Interviewer: Which surface of this YARHG domain-containing protein from Bacillota does the binder cover?

Designer: Its N-terminal loop and two helical stretches, mixing hydrophobic and acidic side chains. The structures and binding changes all come from computation, not measurement.

Interviewer: The target sequence is: MTIEYVLPNSSNEEISESDLENLSEWEVRIARNEIMARHGRKFNDESLQEYFDNCSWYSGTVDPEEFDKDYENNLNELEKKNIVTIKNYEKEKGYN

The starting 82-residue minibinder is: DENGNFTNEKVSRPELLFIIIPLLKSIRGKKFDSREARREEVKKLLQEVFEKRKIKFTKENEKEFNELFDFIMDRRERKAKQ

Here is the predicted structure of the unmutated complex.
Amino acid sequence: MTIEYVLPNSSNEEISESDLENLSEWEVRIARNEIMARHGRKFNDESLQEYFDNCSWYSGTVDPEEFDKDYENNLNELEKKNIVTIKNYEKEKGYN
Amino acid sequence: DENGNFTNEKVSRPELLFIIIPLLKSIRGKKFDSREARREEVKKLLQEVFEKRKIKFTKENEKEFNELFDFIMDRRERKAKQ
Repeated sequence: MTIEYVLPNSSNEEISESDLENLSEWEVRIARNEIMARHGRKFNDESLQEYFDNCSWYSGTVDPEEFDKDYENNLNELEKKNIVTIKNYEKEKGYN
Repeated sequence: DENGNFTNEKVSRPELLFIIIPLLKSIRGKKFDSREARREEVKKLLQEVFEKRKIKFTKENEKEFNELFDFIMDRRERKAKQ
């Protein structure tokens, strides 16, 4: 079968630290980036691009630079909040 | 694990794919007689990774590997025709 979402509700529910504590570093990175991948964002990072290219739900249609120019309108408020939550978790764990 | 024992640590599909992709890249220039031959080489390399990490390579991991491997190969074959 195909690769499923790491955090399937990250576009419509608030993510907490407890949702992240069972995930590996790579899974946390995927969880953050899949929020944008749902909207078709491509990735400059080869590992991310290859991962999402092997997800049946993913269709890369928007260059990362173009997506990021309109970031505020490409993502809803929950998605933006969840990205920040996950970024902060990555920073706290020393993943970045 | 920390004591050097093999564990039944669960390797998620995202983690497995992250391991498999570099393995596929490592054999990129090699020629194989069939998809099955390529599968066996990649599986061998994957098992070596699991051994180094002291994680048991289970029937579940093998099933997941086979599914992911076929998905990746099918996608590559479609791209090659474009």

How do they meet?

Designer: The binder's helix 1 lies across target W26 and Y51, while its helix 3 reaches target I3, D53 and N54. Each round mutates the baseline, the best binder so far.

Interviewer: If E15N were made in helix 1, would you expect a stronger or weaker binder?

Designer: Weaker. Binder E15 hydrogen-bonds to target S24 and rests against W26 and E27. Asparagine removes a like-charge pairing with E27, yet no reliable pose emerges. Perhaps it is too short.

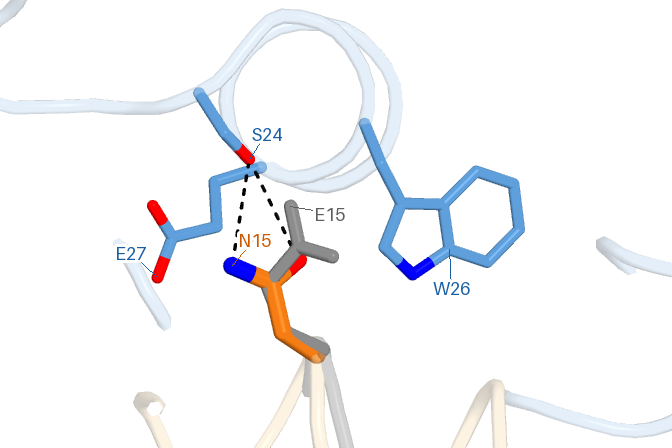
E15N beside target S24, W26 and E27, with the old side chain gray, the new orange and target residues blue. Each close-up shows one of several predicted models, with close polar atoms joined by dashes; the text counts only contacts that most of the models share.

Interviewer: Would the I72V variant, in helix 3, bind more weakly than the baseline, or more strongly?

Designer: Much more strongly, the prediction says, so it becomes the baseline. Isoleucine grazes target N54; valine grazes E50 too. Binder R13 gains target T2 and I3, and binder F18 gains R29, though a salt bridge to target E46 goes. The smaller side chain may let the binder settle differently.

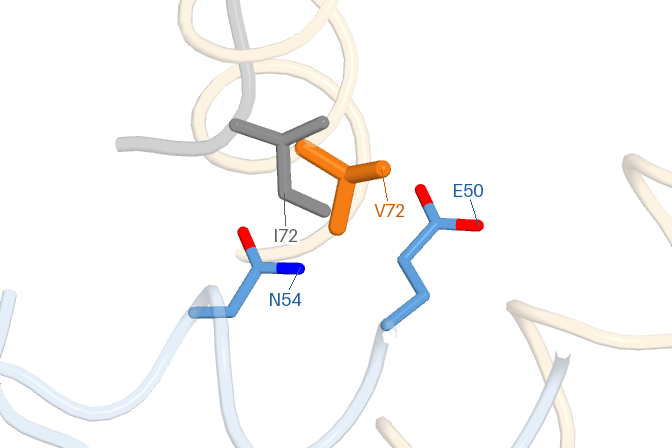
I72V near target E50 and N54.

Interviewer: Does R13N, in helix 1, make this a weaker binder?

Designer: Yes, far weaker in the model. Arginine lies along target M1 and I3 and hydrogen-bonds to T2's backbone. Asparagine leaves the placement uncertain, possibly because a short polar group covers that hydrophobic patch poorly.

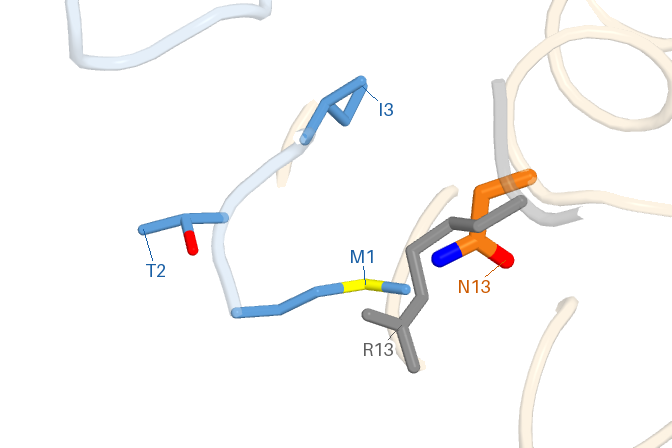
R13N beside target M1, T2 and I3.

Interviewer: Do E15D, L17A, F18Y and R76K together reduce affinity?

Designer: Yes, predicted affinity drops sharply, with no dependable pose. Besides E15's contacts, this disturbs L17 against target I3 and Y51, F18 among target W26, R29, I30, L48 and Y51, and R76's salt bridge to target E50. The blame can't be assigned to any one mutation.

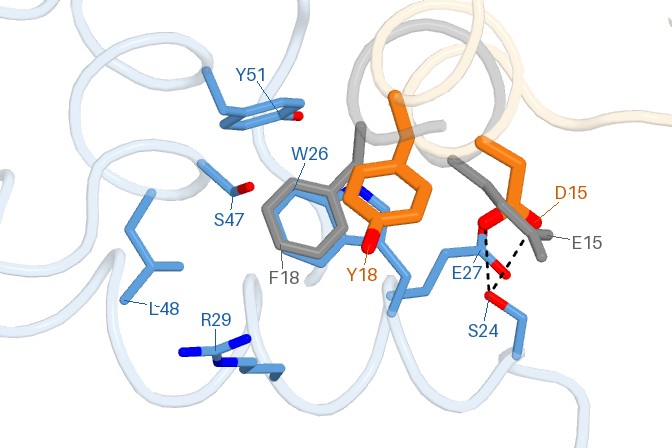
F18Y and E15D near target S24, W26, E27, L48 and Y51.

Interviewer: What verdict would you give K25V, in helix 1?

Designer: Favourable; computed binding goes up, and we keep it. Lysine touches target E46 and S47 and forms a salt bridge with E50; valine only packs against E46. Binder P14 also trades target Y51 for E4. The contacts don't explain the gain, but that salt bridge appears dispensable.

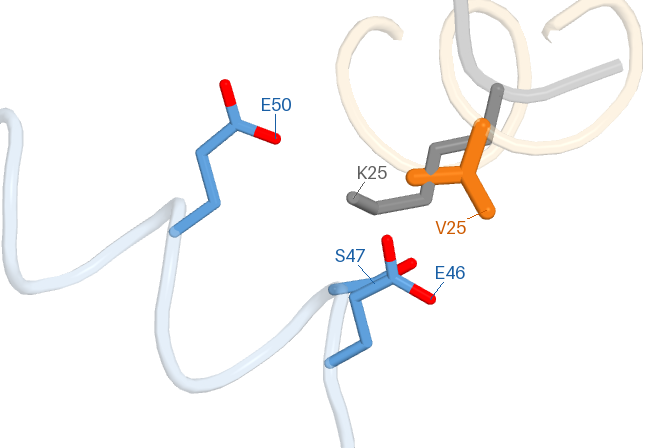
K25V beside target E46, S47 and E50.

Interviewer: With G29K, is binding tightened or loosened?

Designer: Greatly loosened, by the look of the prediction. This loop glycine has no steady target contact, yet lysine leaves no credible pose. The binder's loop may need a backbone shape that glycine adopts more easily.

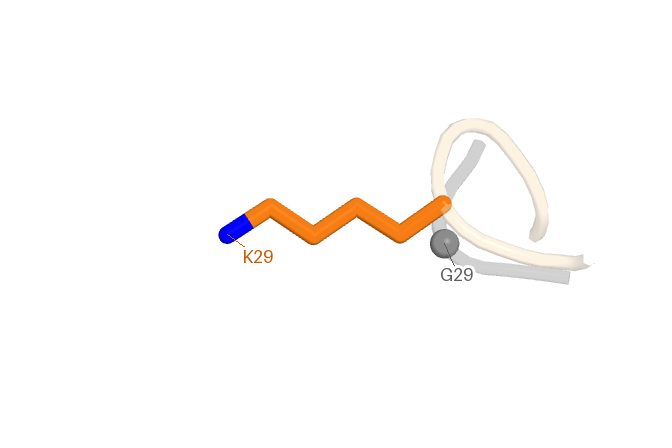
G29K laid onto the earlier pose, with no target residue close enough to draw.

Interviewer: Would you call F71Q, in helix 3, stronger or weaker?

Designer: Much weaker, as modelled. Phenylalanine sits against target M1 and N54, while glutamine yields no convincing complex. A polar amide may be a poor substitute for that hydrophobic surface.

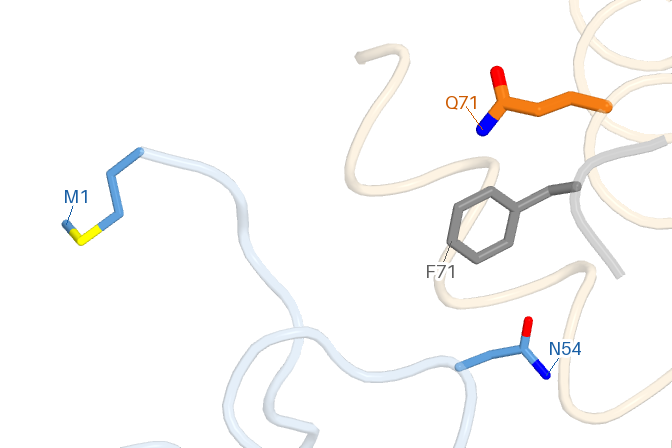
F71Q beside target M1 and N54.

Interviewer: And would F71Y bind more weakly than the baseline, or more strongly?

Designer: Far more weakly, going by the prediction. Tyrosine keeps target M1 and N54, adds I3 and hydrogen-bonds to N54's backbone, while binder R75 stops packing on target D53. Extra contacts don't guarantee improvement; this position may dislike polar groups.

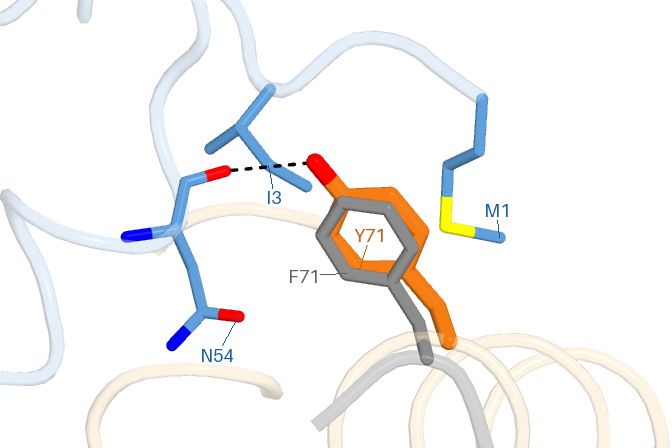
F71Y beside target M1, I3 and N54.

Interviewer: Do R13L, I19L, P22Q and F71M together weaken the binder?

Designer: Not weaker; predicted stronger, in fact, and all four carry forward. L13 retains only target M1, and M71 only N54. Positions 19 and 22 loosen their holds on target W26 and S47, respectively. Meanwhile binder P14 swaps E4 back for Y51, and binder F18 gains S47. No mutation earns individual credit, though nonpolar replacements at 13 and 71 seem acceptable.

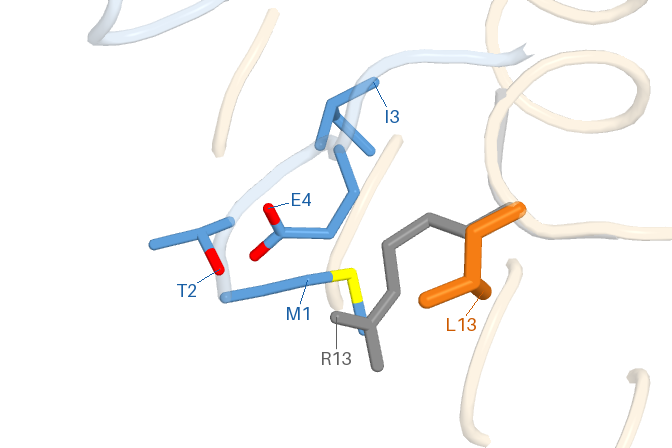
R13L beside target M1, T2, I3 and E4.

Interviewer: Does V72G reduce affinity?

Designer: Yes, it reduces the computed affinity. Glycine loses valine's light touch on target E50 and still skims N54, while binder E64 gains target M1. Glycine may destabilize helix 3 or leave too little bulk.

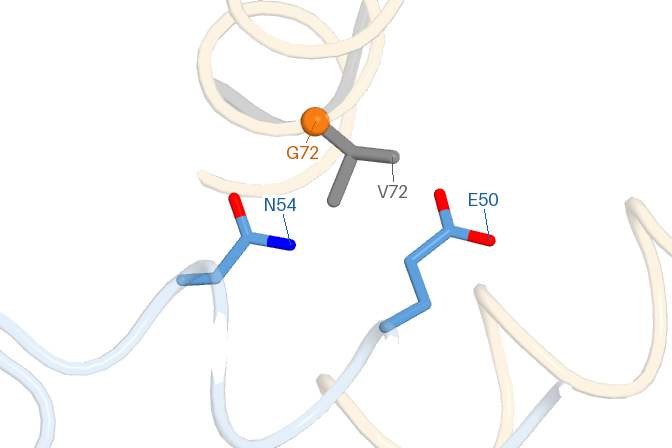
V72G near target E50 and N54.

Interviewer: Your verdict on I21V, in helix 1?

Designer: Neutral; predicted binding is flat, so the baseline stays. Valine keeps target S47 and E50 but loses Y51. New contacts, binder P14 with target I3 and binder R28 with target E46, may compensate.

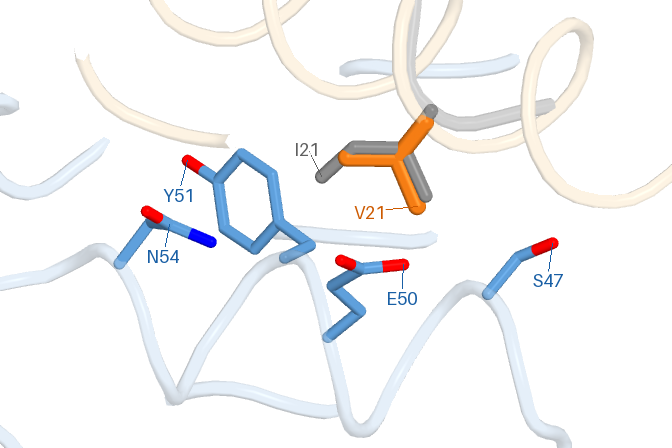
I21V beside target S47, E50, Y51 and N54.

Interviewer: Does E15P tighten or loosen binding?

Designer: It loosens modelled binding greatly, leaving no trustworthy pose. Proline cannot reproduce glutamate's hydrogen bond to target S24, and may distort helix 1 right after binder P14.

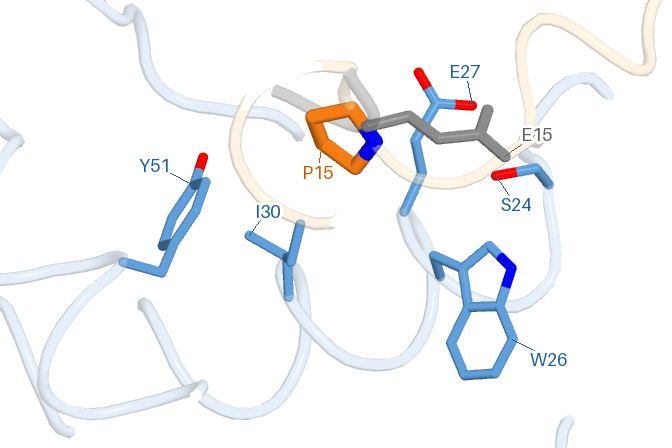
E15P laid onto the earlier pose, near target S24, W26 and E27.

Interviewer: If R75K were made in helix 3, would you expect stronger or weaker binding?

Designer: Neither; comparable to before, so it isn't kept. Lysine still touches target D53 but loses N54 and the hydrogen bond to D53's backbone. Binder K79 forms a salt bridge with D53, perhaps offsetting that.

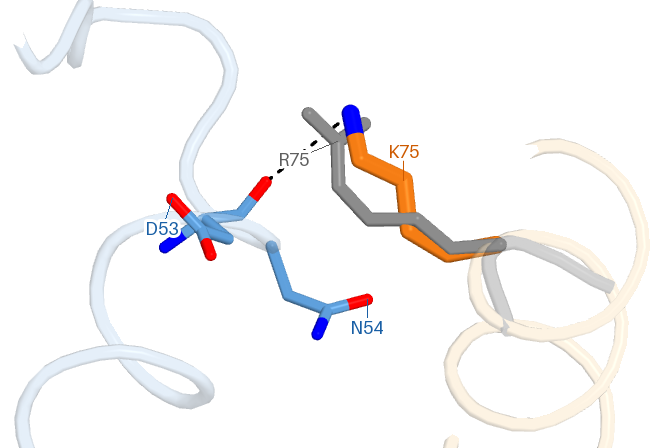
R75K beside target D53 and N54.

Interviewer: Would L68M, in the same helix, bind more weakly or more strongly?

Designer: Probably neither; the predictions are roughly equal, and leucine stays. Both hydrophobic side chains meet target M1. Binder L13 loses M1 and binder E15 stops packing against target E27, at no apparent cost.

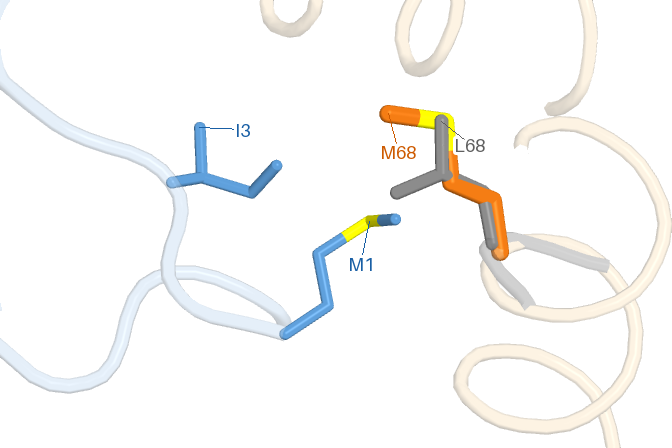
L68M near target M1 and I3.

Interviewer: Does E64F, also in helix 3, make a weaker binder?

Designer: Not weaker, just equivalent in the model, and it isn't adopted. Phenylalanine packs against target M1, which glutamate only brushes, but binder L13 loses M1. One contact may simply replace another.

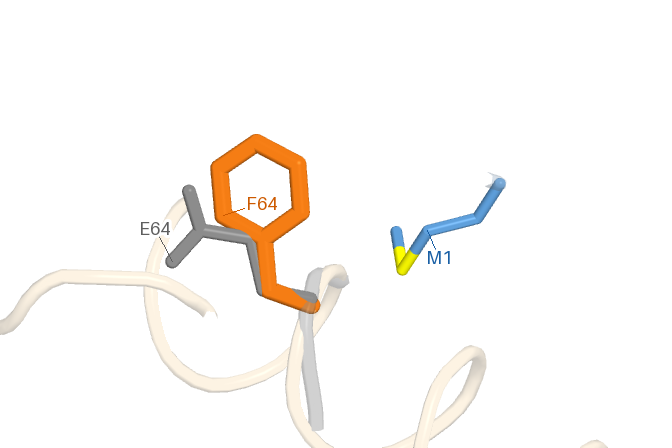
E64F beside target M1.

Interviewer: Do Q22E, E41V, E51R and R75N reduce affinity?

Designer: No, predicted affinity and the baseline both stay as they are. E22 hydrogen-bonds to target S47 but approaches the like-charged D45. Binder positions 41 and 51, in helix 2, make no lasting target contact either way. N75 keeps target N54 and gives up D53, which binder K79 picks up. Gains and losses may cancel.

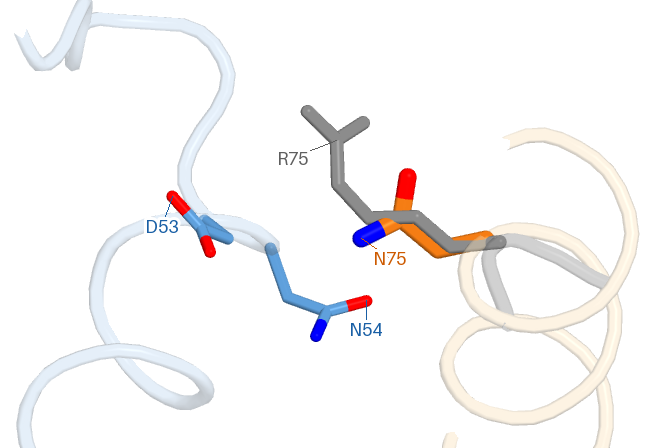
R75N beside target D53 and N54.

Interviewer: How would you judge S12D, P14F, L17V and V72W together?

Designer: Very unfavourable; computed binding falls and the pose becomes uncertain. D12 puts a negative charge where serine hydrogen-bonds to target E27. F14 and W72 add bulk where proline meets target V6 and Y51 and valine skims E50 and N54. V17 shortens the side chain touching target I3 and Y51. Any could contribute.

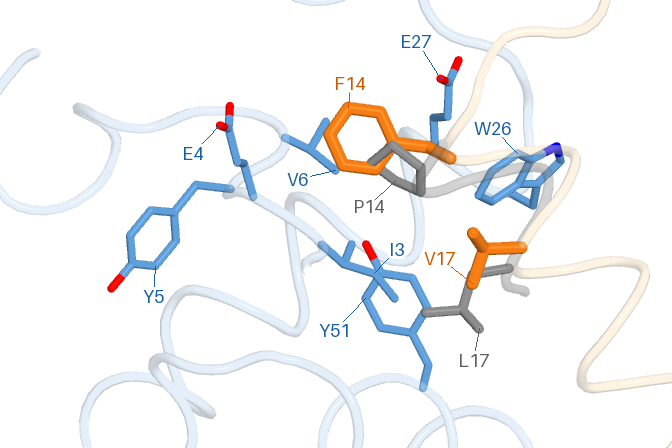
P14F and L17V near target I3, V6, W26 and Y51.

Interviewer: With E67D, in helix 3, is binding tightened or loosened?

Designer: Seemingly neither, in the prediction, so glutamate stays. The shorter aspartate still reaches target M1, although binder L13 loses it. Length appears to matter little here.

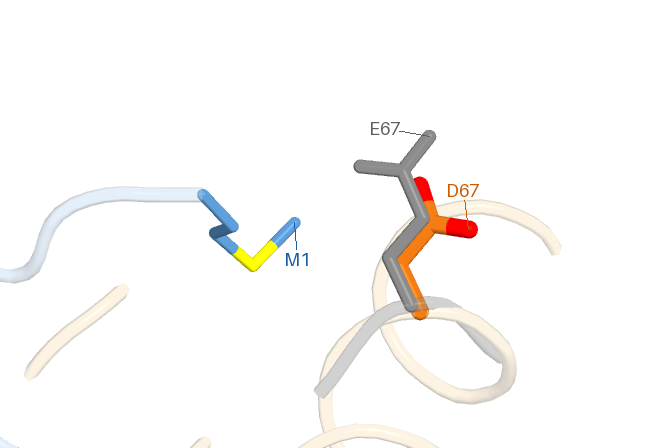
E67D beside target M1.

Interviewer: Which design comes out best overall?

Designer: The one carrying R13L, I19L, P22Q, K25V, F71M and I72V, with a confidently modelled interface and far stronger predicted binding than the start.

Its sequence is: DENGNFTNEKVSLPELLFLIIQLLVSIRGKKFDSREARREEVKKLLQEVFEKRKIKFTKENEKEFNELFDMVMDRRERKAKQ

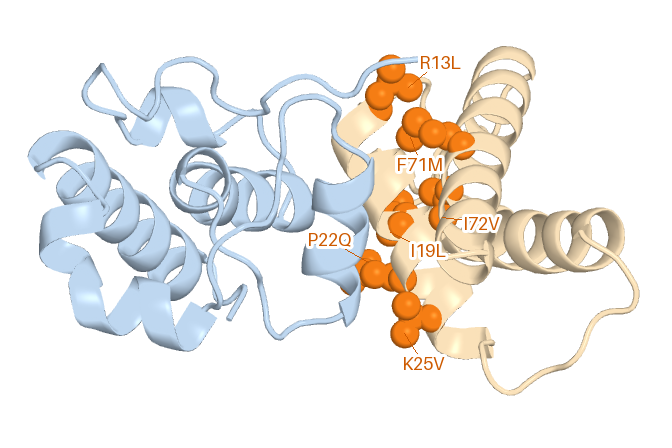
The final complex, target pale blue and binder pale orange, with side chains that differ from the start as orange spheres.

Interviewer: So what does this target want from a binder?

Designer: The predictions favor a hydrophobic helix face, with binder P14, L17, F18 and I21 gathered around target Y51 and F18 also reaching W26, I30 and L48. Beside it, binder S12 and E15 hydrogen-bond to target E27 and S24, and binder R28 and R76 pair with target E46 and E50. Of these, only E15 and I21 are tested alone: glutamate is preferred at 15, while 21 accepts valine.

They also favor valine at binder positions 25 and 72, glycine at 29, and nonpolar side chains at 71 and, more tentatively, 13. Positions 64, 67, 68 and 75 tolerate the replacements tried without improving. The things to avoid are asparagine at 13, asparagine or proline at 15, lysine at 29, glutamine or tyrosine at 71, and glycine at 72.